# Shaping a nanobody against an AraC effector-binding domain

We start with a nanobody that sits against its target mainly through CDR3, with CDR1 and CDR2 adding contacts alongside. The target is an AraC effector-binding domain-containing protein from Actinomycetota.

Here is the target: MQDYEVHEESRIAQVTAVVRSTLAVEEIGPWLKKSYGDIDRVLSERQAGPTGPPFARYRMLGGGRFEIEAGFPTTSPIDPVGDVGPSELPGGQVAVTVHVGPYDAMEPAYKALETWVNEHGGKVGDPWEVYFSDPSTDPAGWRTEIVQPFRPAEPELPAGDGR

And here is our starting design: QVQLVESGGGVVQTGDSLMLSCTVSGHISKRGALGWFRQTPRKQREFVAAIFVSSGSTIYGNSVKGRFTVSRDNAKNMVYLRMNSLKPEDTAVYFCAVDPWVLPGSTPVKNYLYWGQGTQVTVSS

A model of the two together, with the target as the first chain:
């Protein structure tokens, strides 16, 4: 069982180029492959290459269905082309952990994030995954960053120290 | 859109060599892979070989390892399969395919989204 360390970061809002869909879990993989290929093509044609690795933001709808926003960070908003359009990942406080290995074993990472966030504040908004993978290397070593926006708990003030 | 056209198939003798070519039209992501598959009647498509676009790294199916070589010419946007020491068991329709974005744990045929029409290779005894 992989051990997940969770840490807090402050992030600046990030402009992105994305496609969106509502999908069942088994449809996600093929859709991501097509989507990243399409967006990569659009960015290459405009010489507006991505500023970082691809990501996918997920909202669970129940019944095994998800709303998904998949894309790449960009320096500035792109003009829409077909299904590819501009979007933004929110800034603010996030809880972050890293999963090493195949994507099909990430449930414990999400559980670690949930536990940490509940101890340090409350969850806000939808999580996203950032894929730091080299497709030419062994998938057992691939890294996925999982990011959960959260609202930190207010610090407890010292007891009334009238001193 | 990605389009693929295979060529170079034909009839050869056991022990011969043959080189298949695949012309790839359209954009190919750096994170993609170019693959060769083969199929005989009444069987599922079998993975033969792949080359990763960015690194040029190659992988091979067990039945062809040591005999077949996949390569790419980036300038011509071509993918090749060099087949040495051919056996009757290598008789099949050979397909070129593109995986537009490699994801971990995803090696089955269904992860290659764009396919050529195939070229027949027949190896006589």
């Amino acid at each position: 069982m992989q051990d997940y360390e969770v840490h807090e970061e402050s992030r600046i809002a990030q402009v992105t180029a994305v496609v969106r869909s509502t999908l069942a879990v088994e449809e996600i993989g093929p859709w991501l492959k097509k989507s990243y290929g399409d967006i990569d093509r659009v960015l290459s044609e405009r010489q507006a290459g991505p500023t970082g690795p691809p990501f996918a933001r997920y909202r669970m709808l129940g019944g095994g269905r998800f709303e998904i926003e998949a894309g790449f960070p960009t320096t500035s908003p792109i003009d829409p082309v077909g299904d590819v359009g501009p979007s933004e990942l929110p800034g603010g406080q996030v809880a972050v952990t890293v999963h090493v290995g195949p994507y099909d074993a990430m449930e414990p990472a999400y559980k670690a994030l949930e536990t940490w966030v509940n101890e340090h504040g409350g969850k806000v908004g939808d999580p996203w995954e950032v894929y730091f993978s080299d497709p030419s290397t062994d998938p057992a070593g691939w890294r996925t960053e999982i990011v959960q926006p959260f609202r930190p708990a207010e610090p407890e003030l010292p007891a009334g120290d009238g001193r | 859109q990605v389009q693929l056209v295979e060529s170079g198939g034909g009839v050869v003798q056991t022990g011969d060599s043959l080189m298949l070519s695949c012309t790839v039209s359209g954009h190919i992501s750096k994170r993609g892979a170019l693959g060769w598959f083969r199929q005989t009647p009444r069987k599922q498509r079998e993975f033969v070989a792949a080359i990763f676009v960015s690194s040029g790294s190659t992988i091979y199916g067990n039945s062809v390892k040591g005999r077949f070589t996949v390569s790419r010419d980036n300038a011509k946007n071509m993918v090749y399969l060099r087949m040495n020491s051919l056996k009757p068991e290598d008789t099949a329709v050979y397909f070129c395919a593109v995986d537009p974005w490699v994801l971990p744990g995803s090696t089955p045929v269904k992860n290659y989204l764009y396919w050529g029409q195939g070229t027949q290779v027949t190896v006589s005894s």

Numbering runs sequentially along each chain, without an antibody scheme. All the structures and binding effects I describe are computed, and none is measured.

Look first at the target helix bearing K33. Binder D99 forms a salt bridge with that lysine, and binder P100, W101, L103, N111 and L113 gather around it. Binder V102 and P104 lean on target W142. From CDR1, H27 hydrogen-bonds to target D40, while R31, together with F52 and S55 of CDR2, meets the target loop around P135.

Each round modifies the best design so far, the incumbent, and is compared with it.

## 1. P100T

Carrying P100T, the binder is predicted to be impaired in binding relative to the incumbent. This CDR3 proline rests against target K33, and with threonine there is no dependable placement of the binder. Proline restricts its own backbone, so I suspect the ring helps hold the loop in shape. We keep the starting design.

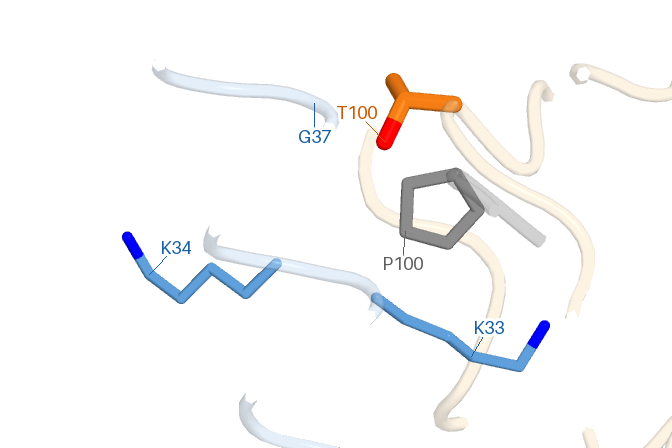
P100T beside target K33, K34 and G37, with the old side chain gray, the new one orange and target residues blue. The close-ups each come from a single predicted structure, whose polar contacts are dashed; the text counts only contacts that most of the models share.

## 2. R31N

It seems from the prediction that the R31N variant binds far more strongly than the incumbent. In CDR1, arginine hydrogen-bonds to the backbone of target S133 and touches P135, whereas asparagine makes no lasting contact. Around target P135, binder S54 gains packing and S55 gains a hydrogen bond to the target backbone, while binder F52 and V102 lose touch with it. Perhaps removing a long side chain lets CDR2 settle better. R31N goes forward.

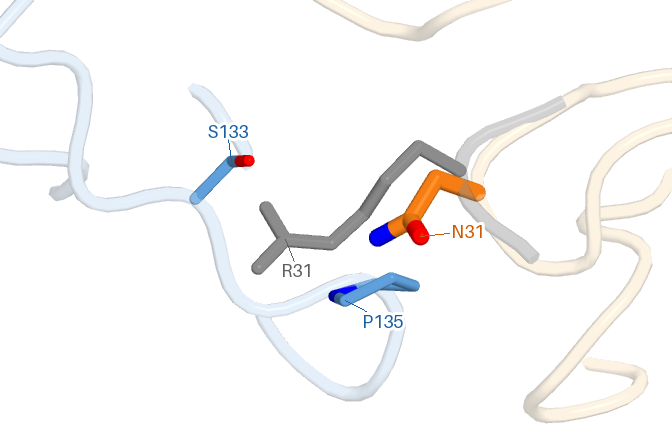
R31N with target S133 and P135.

## 3. P104G

Once P104G is made, the modelled interaction is severely undermined. In the incumbent, this CDR3 proline lies against target P102 and W142; the glycine variant cannot be positioned reliably. Glycine removes the ring's packing surface and frees the backbone, and either could be costly. Proline stays.

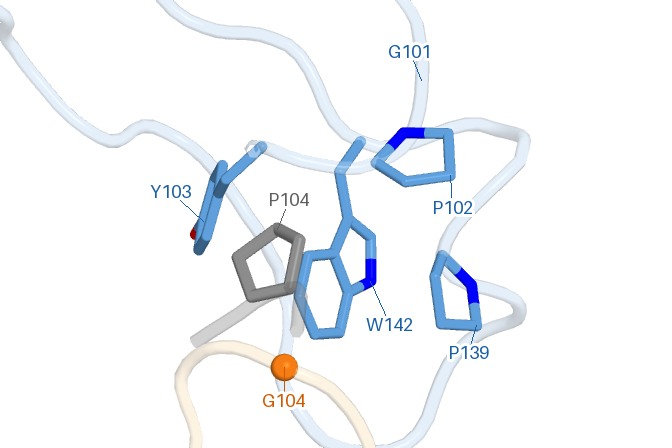
P104G near target P102, Y103, P139 and W142.

## 4. P104Y

In this binder, P104Y sharply reduces predicted binding. Tyrosine offers plenty of surface to replace proline's contacts with target P102 and W142, yet no convincing complex emerges. Bulk alone apparently cannot stand in for a compact, constrained ring, and the incumbent remains.

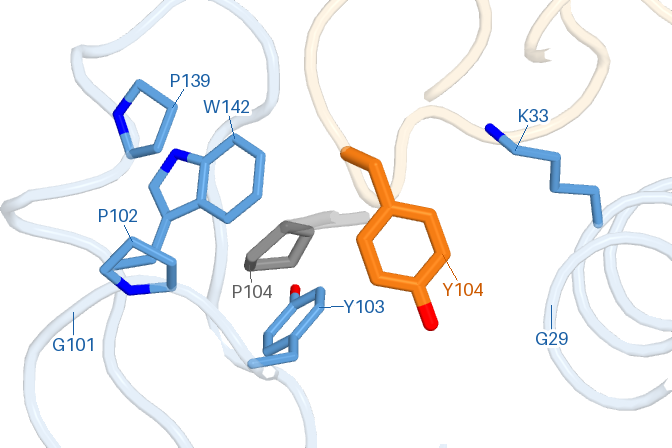
P104Y among target K33, P102, Y103, P139 and W142.

## 5. W101F

The W101F variant is predicted to keep roughly the incumbent's affinity. Either CDR3 residue hydrogen-bonds through its backbone to target K33 and nestles against K33, Y36, P54 and F72. Only tryptophan's contact with target D40 disappears. I infer that a smaller aromatic ring serves this largely hydrophobic patch about as well. With no clear gain, we retain tryptophan.

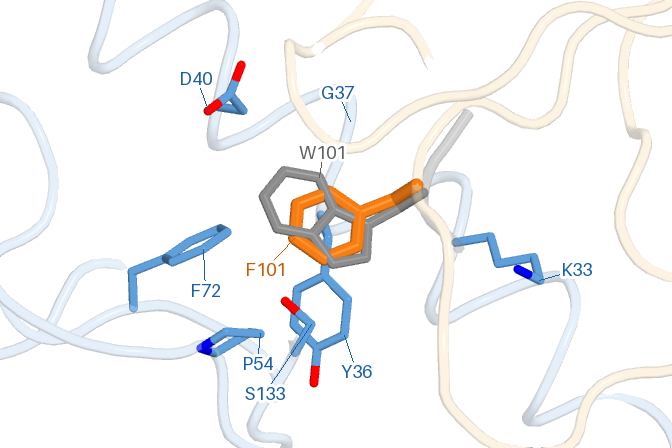
W101F with target K33, Y36, D40, P54 and F72.

## 6. D99E

With D99E, the binder is expected to bind much less tightly. The CDR3 aspartate touches target K33 and forms a salt bridge with it. Glutamate keeps the charge and adds just one methylene, yet leaves the binding arrangement uncertain. That suggests reach and geometry matter here as well as charge. Aspartate stays.

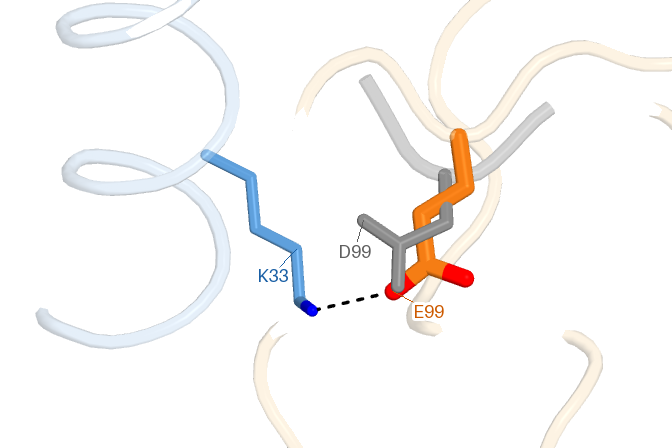
D99E beside target K33.

## 7. S55K

Carrying S55K, the binder improves on the incumbent in computed binding. The CDR2 serine touches target P135 and hydrogen-bonds to its backbone. Lysine instead makes a salt bridge with target D134, and both packs against and hydrogen-bonds to S136. Meanwhile, binder N31 takes over from S54 in touching target P135. A long, positive side chain plausibly suits this loop because it can reach the acidic group. S55K joins R31N in the incumbent.

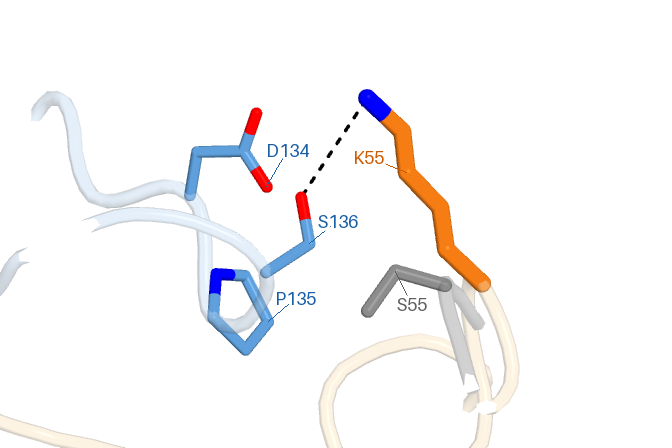
S55K with target D134, P135 and S136.

## 8. P100Q

The P100Q variant appears, as modelled, to bind far less strongly than the incumbent. We again give up the proline that lies on target K33, and again get no trustworthy placement. Threonine and glutamine differ in shape, but both are polar and lack the ring, which supports a structural role for proline. We leave it in place.

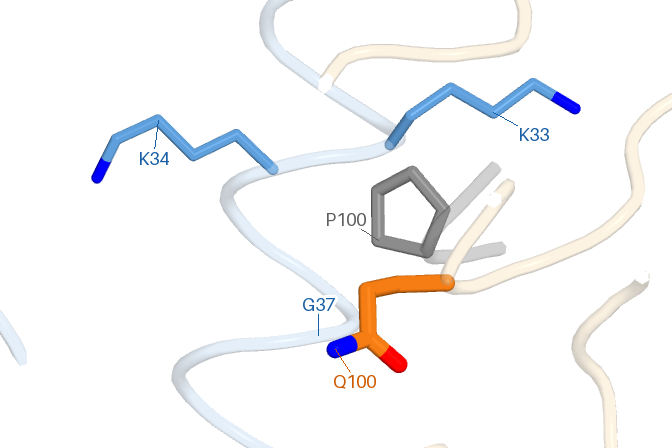
P100Q near target K33, K34 and G37.

## 9. L103Y

Once L103Y is made, the predicted interaction is greatly weakened. Binder L103, in CDR3, fits against L32 and K33 of the target helix and the target's own Y103. The variant has no reliable bound structure, so I can only suggest that a large, flat ring with a hydroxyl fits poorly in leucine's space. We discard the replacement.

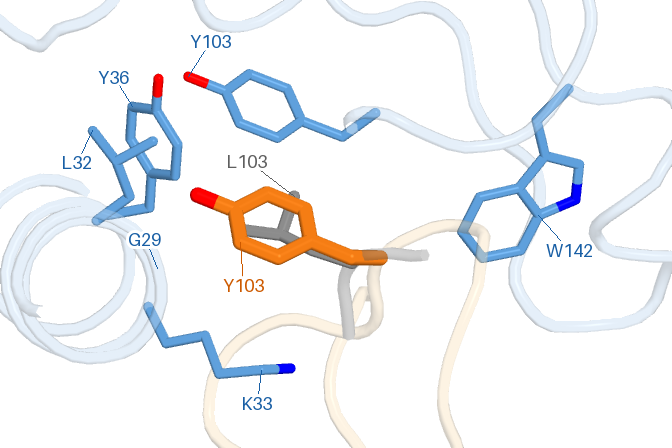
Binder L103Y among target L32, K33, Y36, Y103 and W142.

## 10. P104L

In this binder, P104L cuts computed binding substantially. The proline now touches target Y103 and W142, and with leucine the binder's position is unresolved. Leucine preserves hydrophobic character, so this points again toward proline's shape or backbone constraint. The incumbent stands.

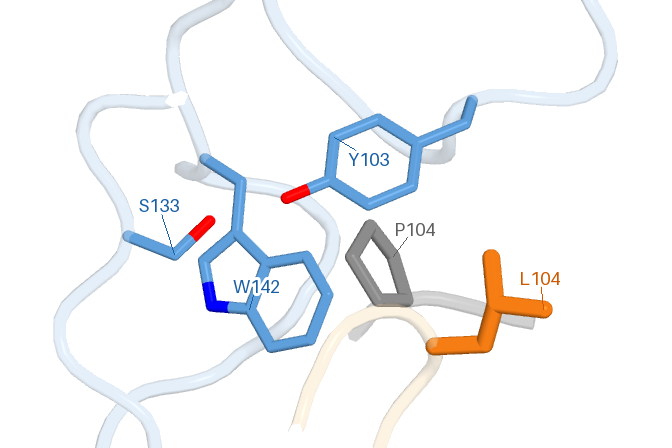
P104L with target Y103, S133 and W142.

## 11. L103A

The L103A variant is expected to lose a great deal of affinity. Where leucine sits against target L32, K33 and Y103, alanine only grazes target K33, Y103 and W142. A methyl group is probably too short to fill the space and bury the same nonpolar surface. We keep leucine.

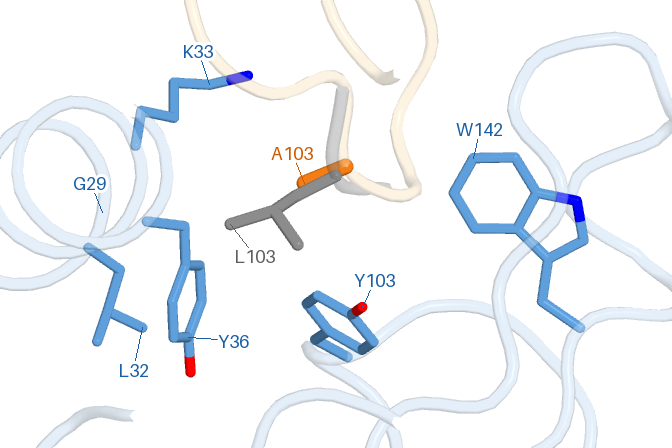
Binder L103A near target L32, K33, Y103 and W142.

## 12. L103V

With L103V, the binder is expected to bind far less tightly. Leucine's contacts with target L32, K33 and Y103 give way to an arrangement too uncertain to read. Valine is hydrophobic too, but shorter, and it branches closer to the backbone. Taken with tyrosine and alanine, it suggests a site particular about both size and shape. Leucine remains.

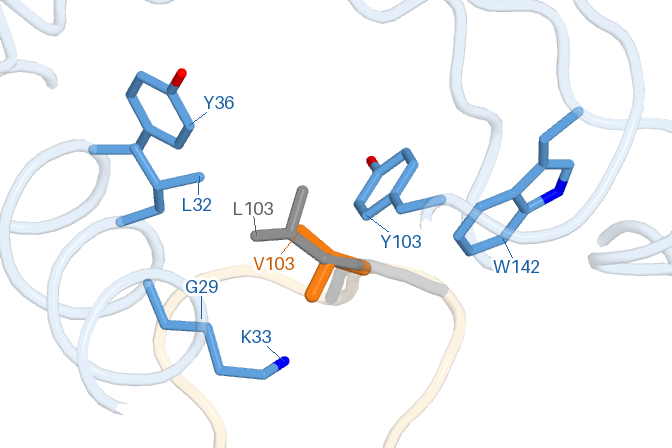
Binder L103V with target L32, K33, Y36 and Y103.

## 13. K30R/N111D

Carrying K30R/N111D, the binder is predicted to bind better than the incumbent. In CDR1, K30 has no persistent target contact. Arginine forms a salt bridge with target D40, hydrogen-bonds to it through the backbone, hydrogen-bonds to S44, and lies against D40 and P50. In CDR3, N111 rests on target K33, whereas aspartate only brushes it, despite the complementary charge.

Elsewhere, binder N31 gains a hydrogen bond to target S133, F52 meets target W142, and L103 meets target Y36, while P104 leaves target Y103. Arginine's broad, hydrogen-bonding end group is a tempting explanation, but neither replacement is tested alone, so we cannot assign the credit. Both go forward.

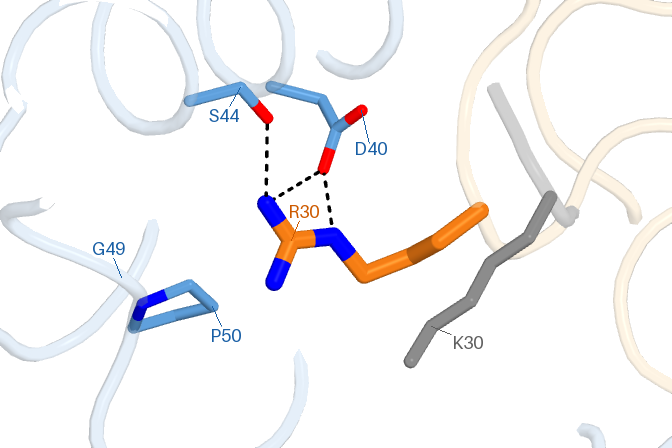
K30R with target D40, S44, G49 and P50.

## 14. S29I/P104D

It seems that the S29I/P104D variant binds much more weakly than the incumbent, according to the prediction. Beforehand, S29 in CDR1 touches target D40, and binder P104 lies against target Y131, W142 and R143. Afterward, we have no credible placement. A hydrophobic group beside an acid could be unfavorable, as could a charge replacing proline against aromatic rings, but these effects cannot be separated. Neither replacement is kept.

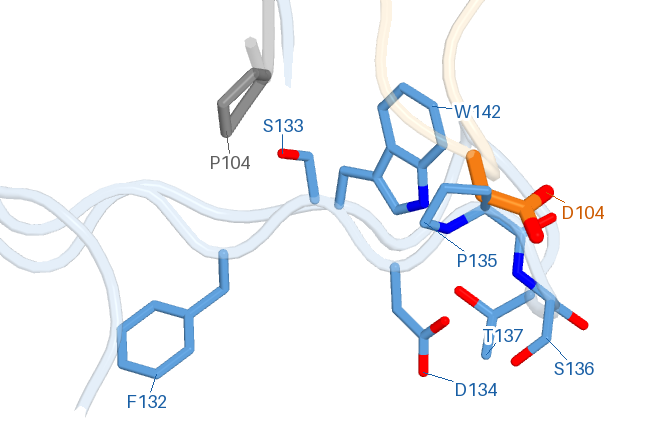
P104D, with the variant laid onto the earlier design's pose, near target S133, D134, P135 and W142.

## 15. S29K/V102R

Once S29K/V102R is made, the computed interaction is badly undermined. In the incumbent, binder S29 touches target D40 and V102, in CDR3, rests on target W142. Positive charges might look attractive with target D40 and D134 nearby, but the variant finds no well-defined position. Either long side chain might crowd the interface, and we cannot tell which matters. We drop both.

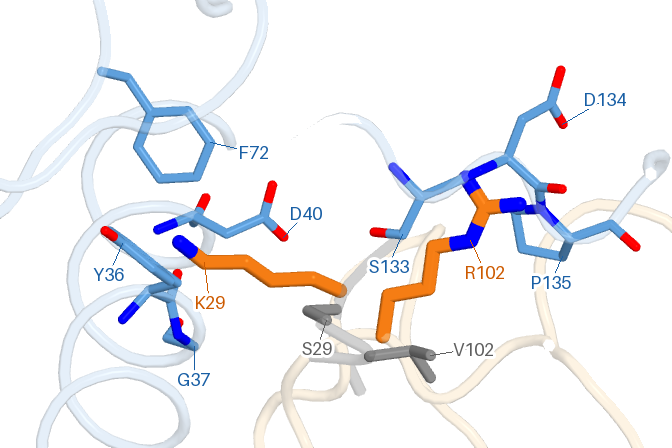
S29K/V102R, with the variant laid onto the earlier design's pose, near target Y36, D40, F72 and D134.

## 16. F52L

In this binder, F52L boosts predicted binding. The CDR2 phenylalanine touches target W142, while leucine lies against target P139. Binder N31 now meets target W142 and gives up its hydrogen bond to S133. My reading is that a smaller hydrophobic side chain lets these neighbors pack more comfortably. F52L enters the incumbent.

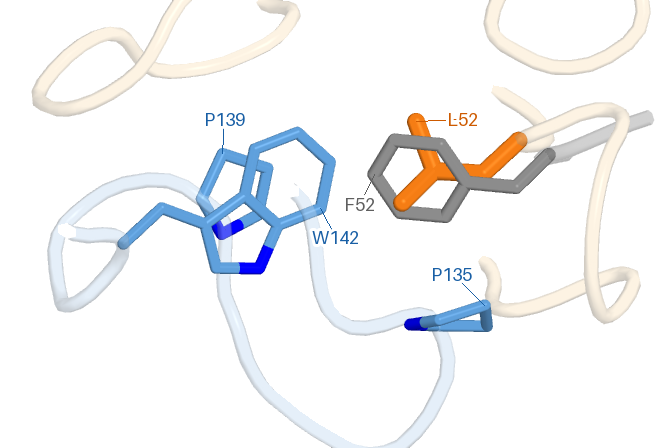
F52L with target P135, P139 and W142.

## 17. G105S

The G105S variant is predicted to suffer a large loss of affinity. This CDR3 glycine makes a backbone-to-backbone hydrogen bond with target P139, while serine holds no consistent contact. Binder N31 also loses target W142, L52 loses target P139, and S54 loses target P135. In exchange, N31 and L52 touch target P135, and P104 touches target Y103. Glycine may permit a backbone shape or close approach that even a small side chain disturbs. We keep it.

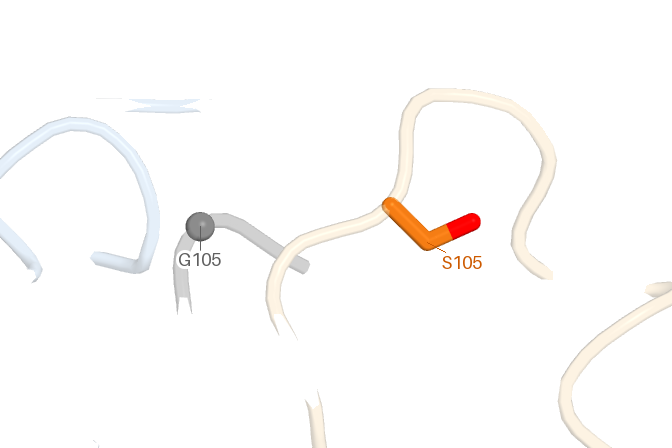
G105S, with the old binder laid onto the new pose and no target residue close enough to be drawn.

## What this target wants from a binder

The best design carries K30R/R31N/F52L/S55K/N111D. It is predicted to bind far better than the start, and its interface is modelled with confidence.

Here is its sequence: QVQLVESGGGVVQTGDSLMLSCTVSGHISRNGALGWFRQTPRKQREFVAAILVSKGSTIYGNSVKGRFTVSRDNAKNMVYLRMNSLKPEDTAVYFCAVDPWVLPGSTPVKDYLYWGQGTQVTVSS

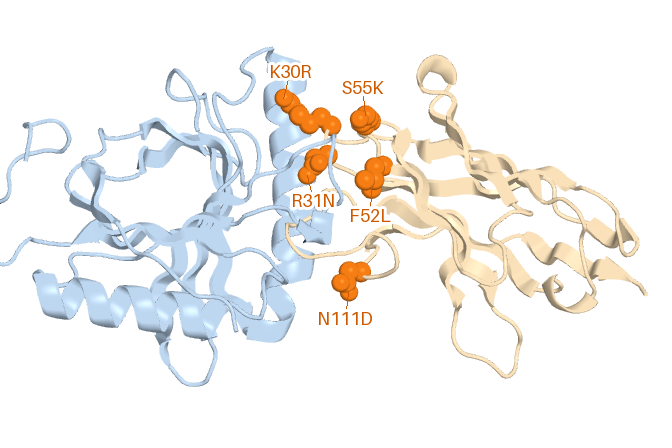
The whole final complex, with the target pale blue, the binder pale orange and side chains that differ from the start as orange spheres.

The predictions favor a closely fitted CDR3. Around target K33, that means a short acid at binder position 99, proline at 100, an aromatic ring at 101 and leucine at 103. Toward target P139 and W142, it means proline at 104 and glycine at 105, with V102 adding nonpolar packing. The backbones of binder G105 and S106 hydrogen-bond to those of target P139 and A140.

The predicted gains come around that core. They favor asparagine over arginine at binder position 31, leucine over phenylalanine at 52, and lysine at 55, although that lysine ends up against target P135 without its earlier salt bridge. Arginine at 30, facing target D40 and S44, is supported only together with aspartate at 111.

What should you avoid? The predictions argue against replacing the prolines at binder positions 100 and 104, resizing L103, lengthening D99 or giving G105 a side chain. Larger residues at 29 and 102 are suspect, though they appear only in paired replacements. Overall, the predictions favor preserving the shape of the CDR3 core and tuning the CDR1 and CDR2 side chains beside it.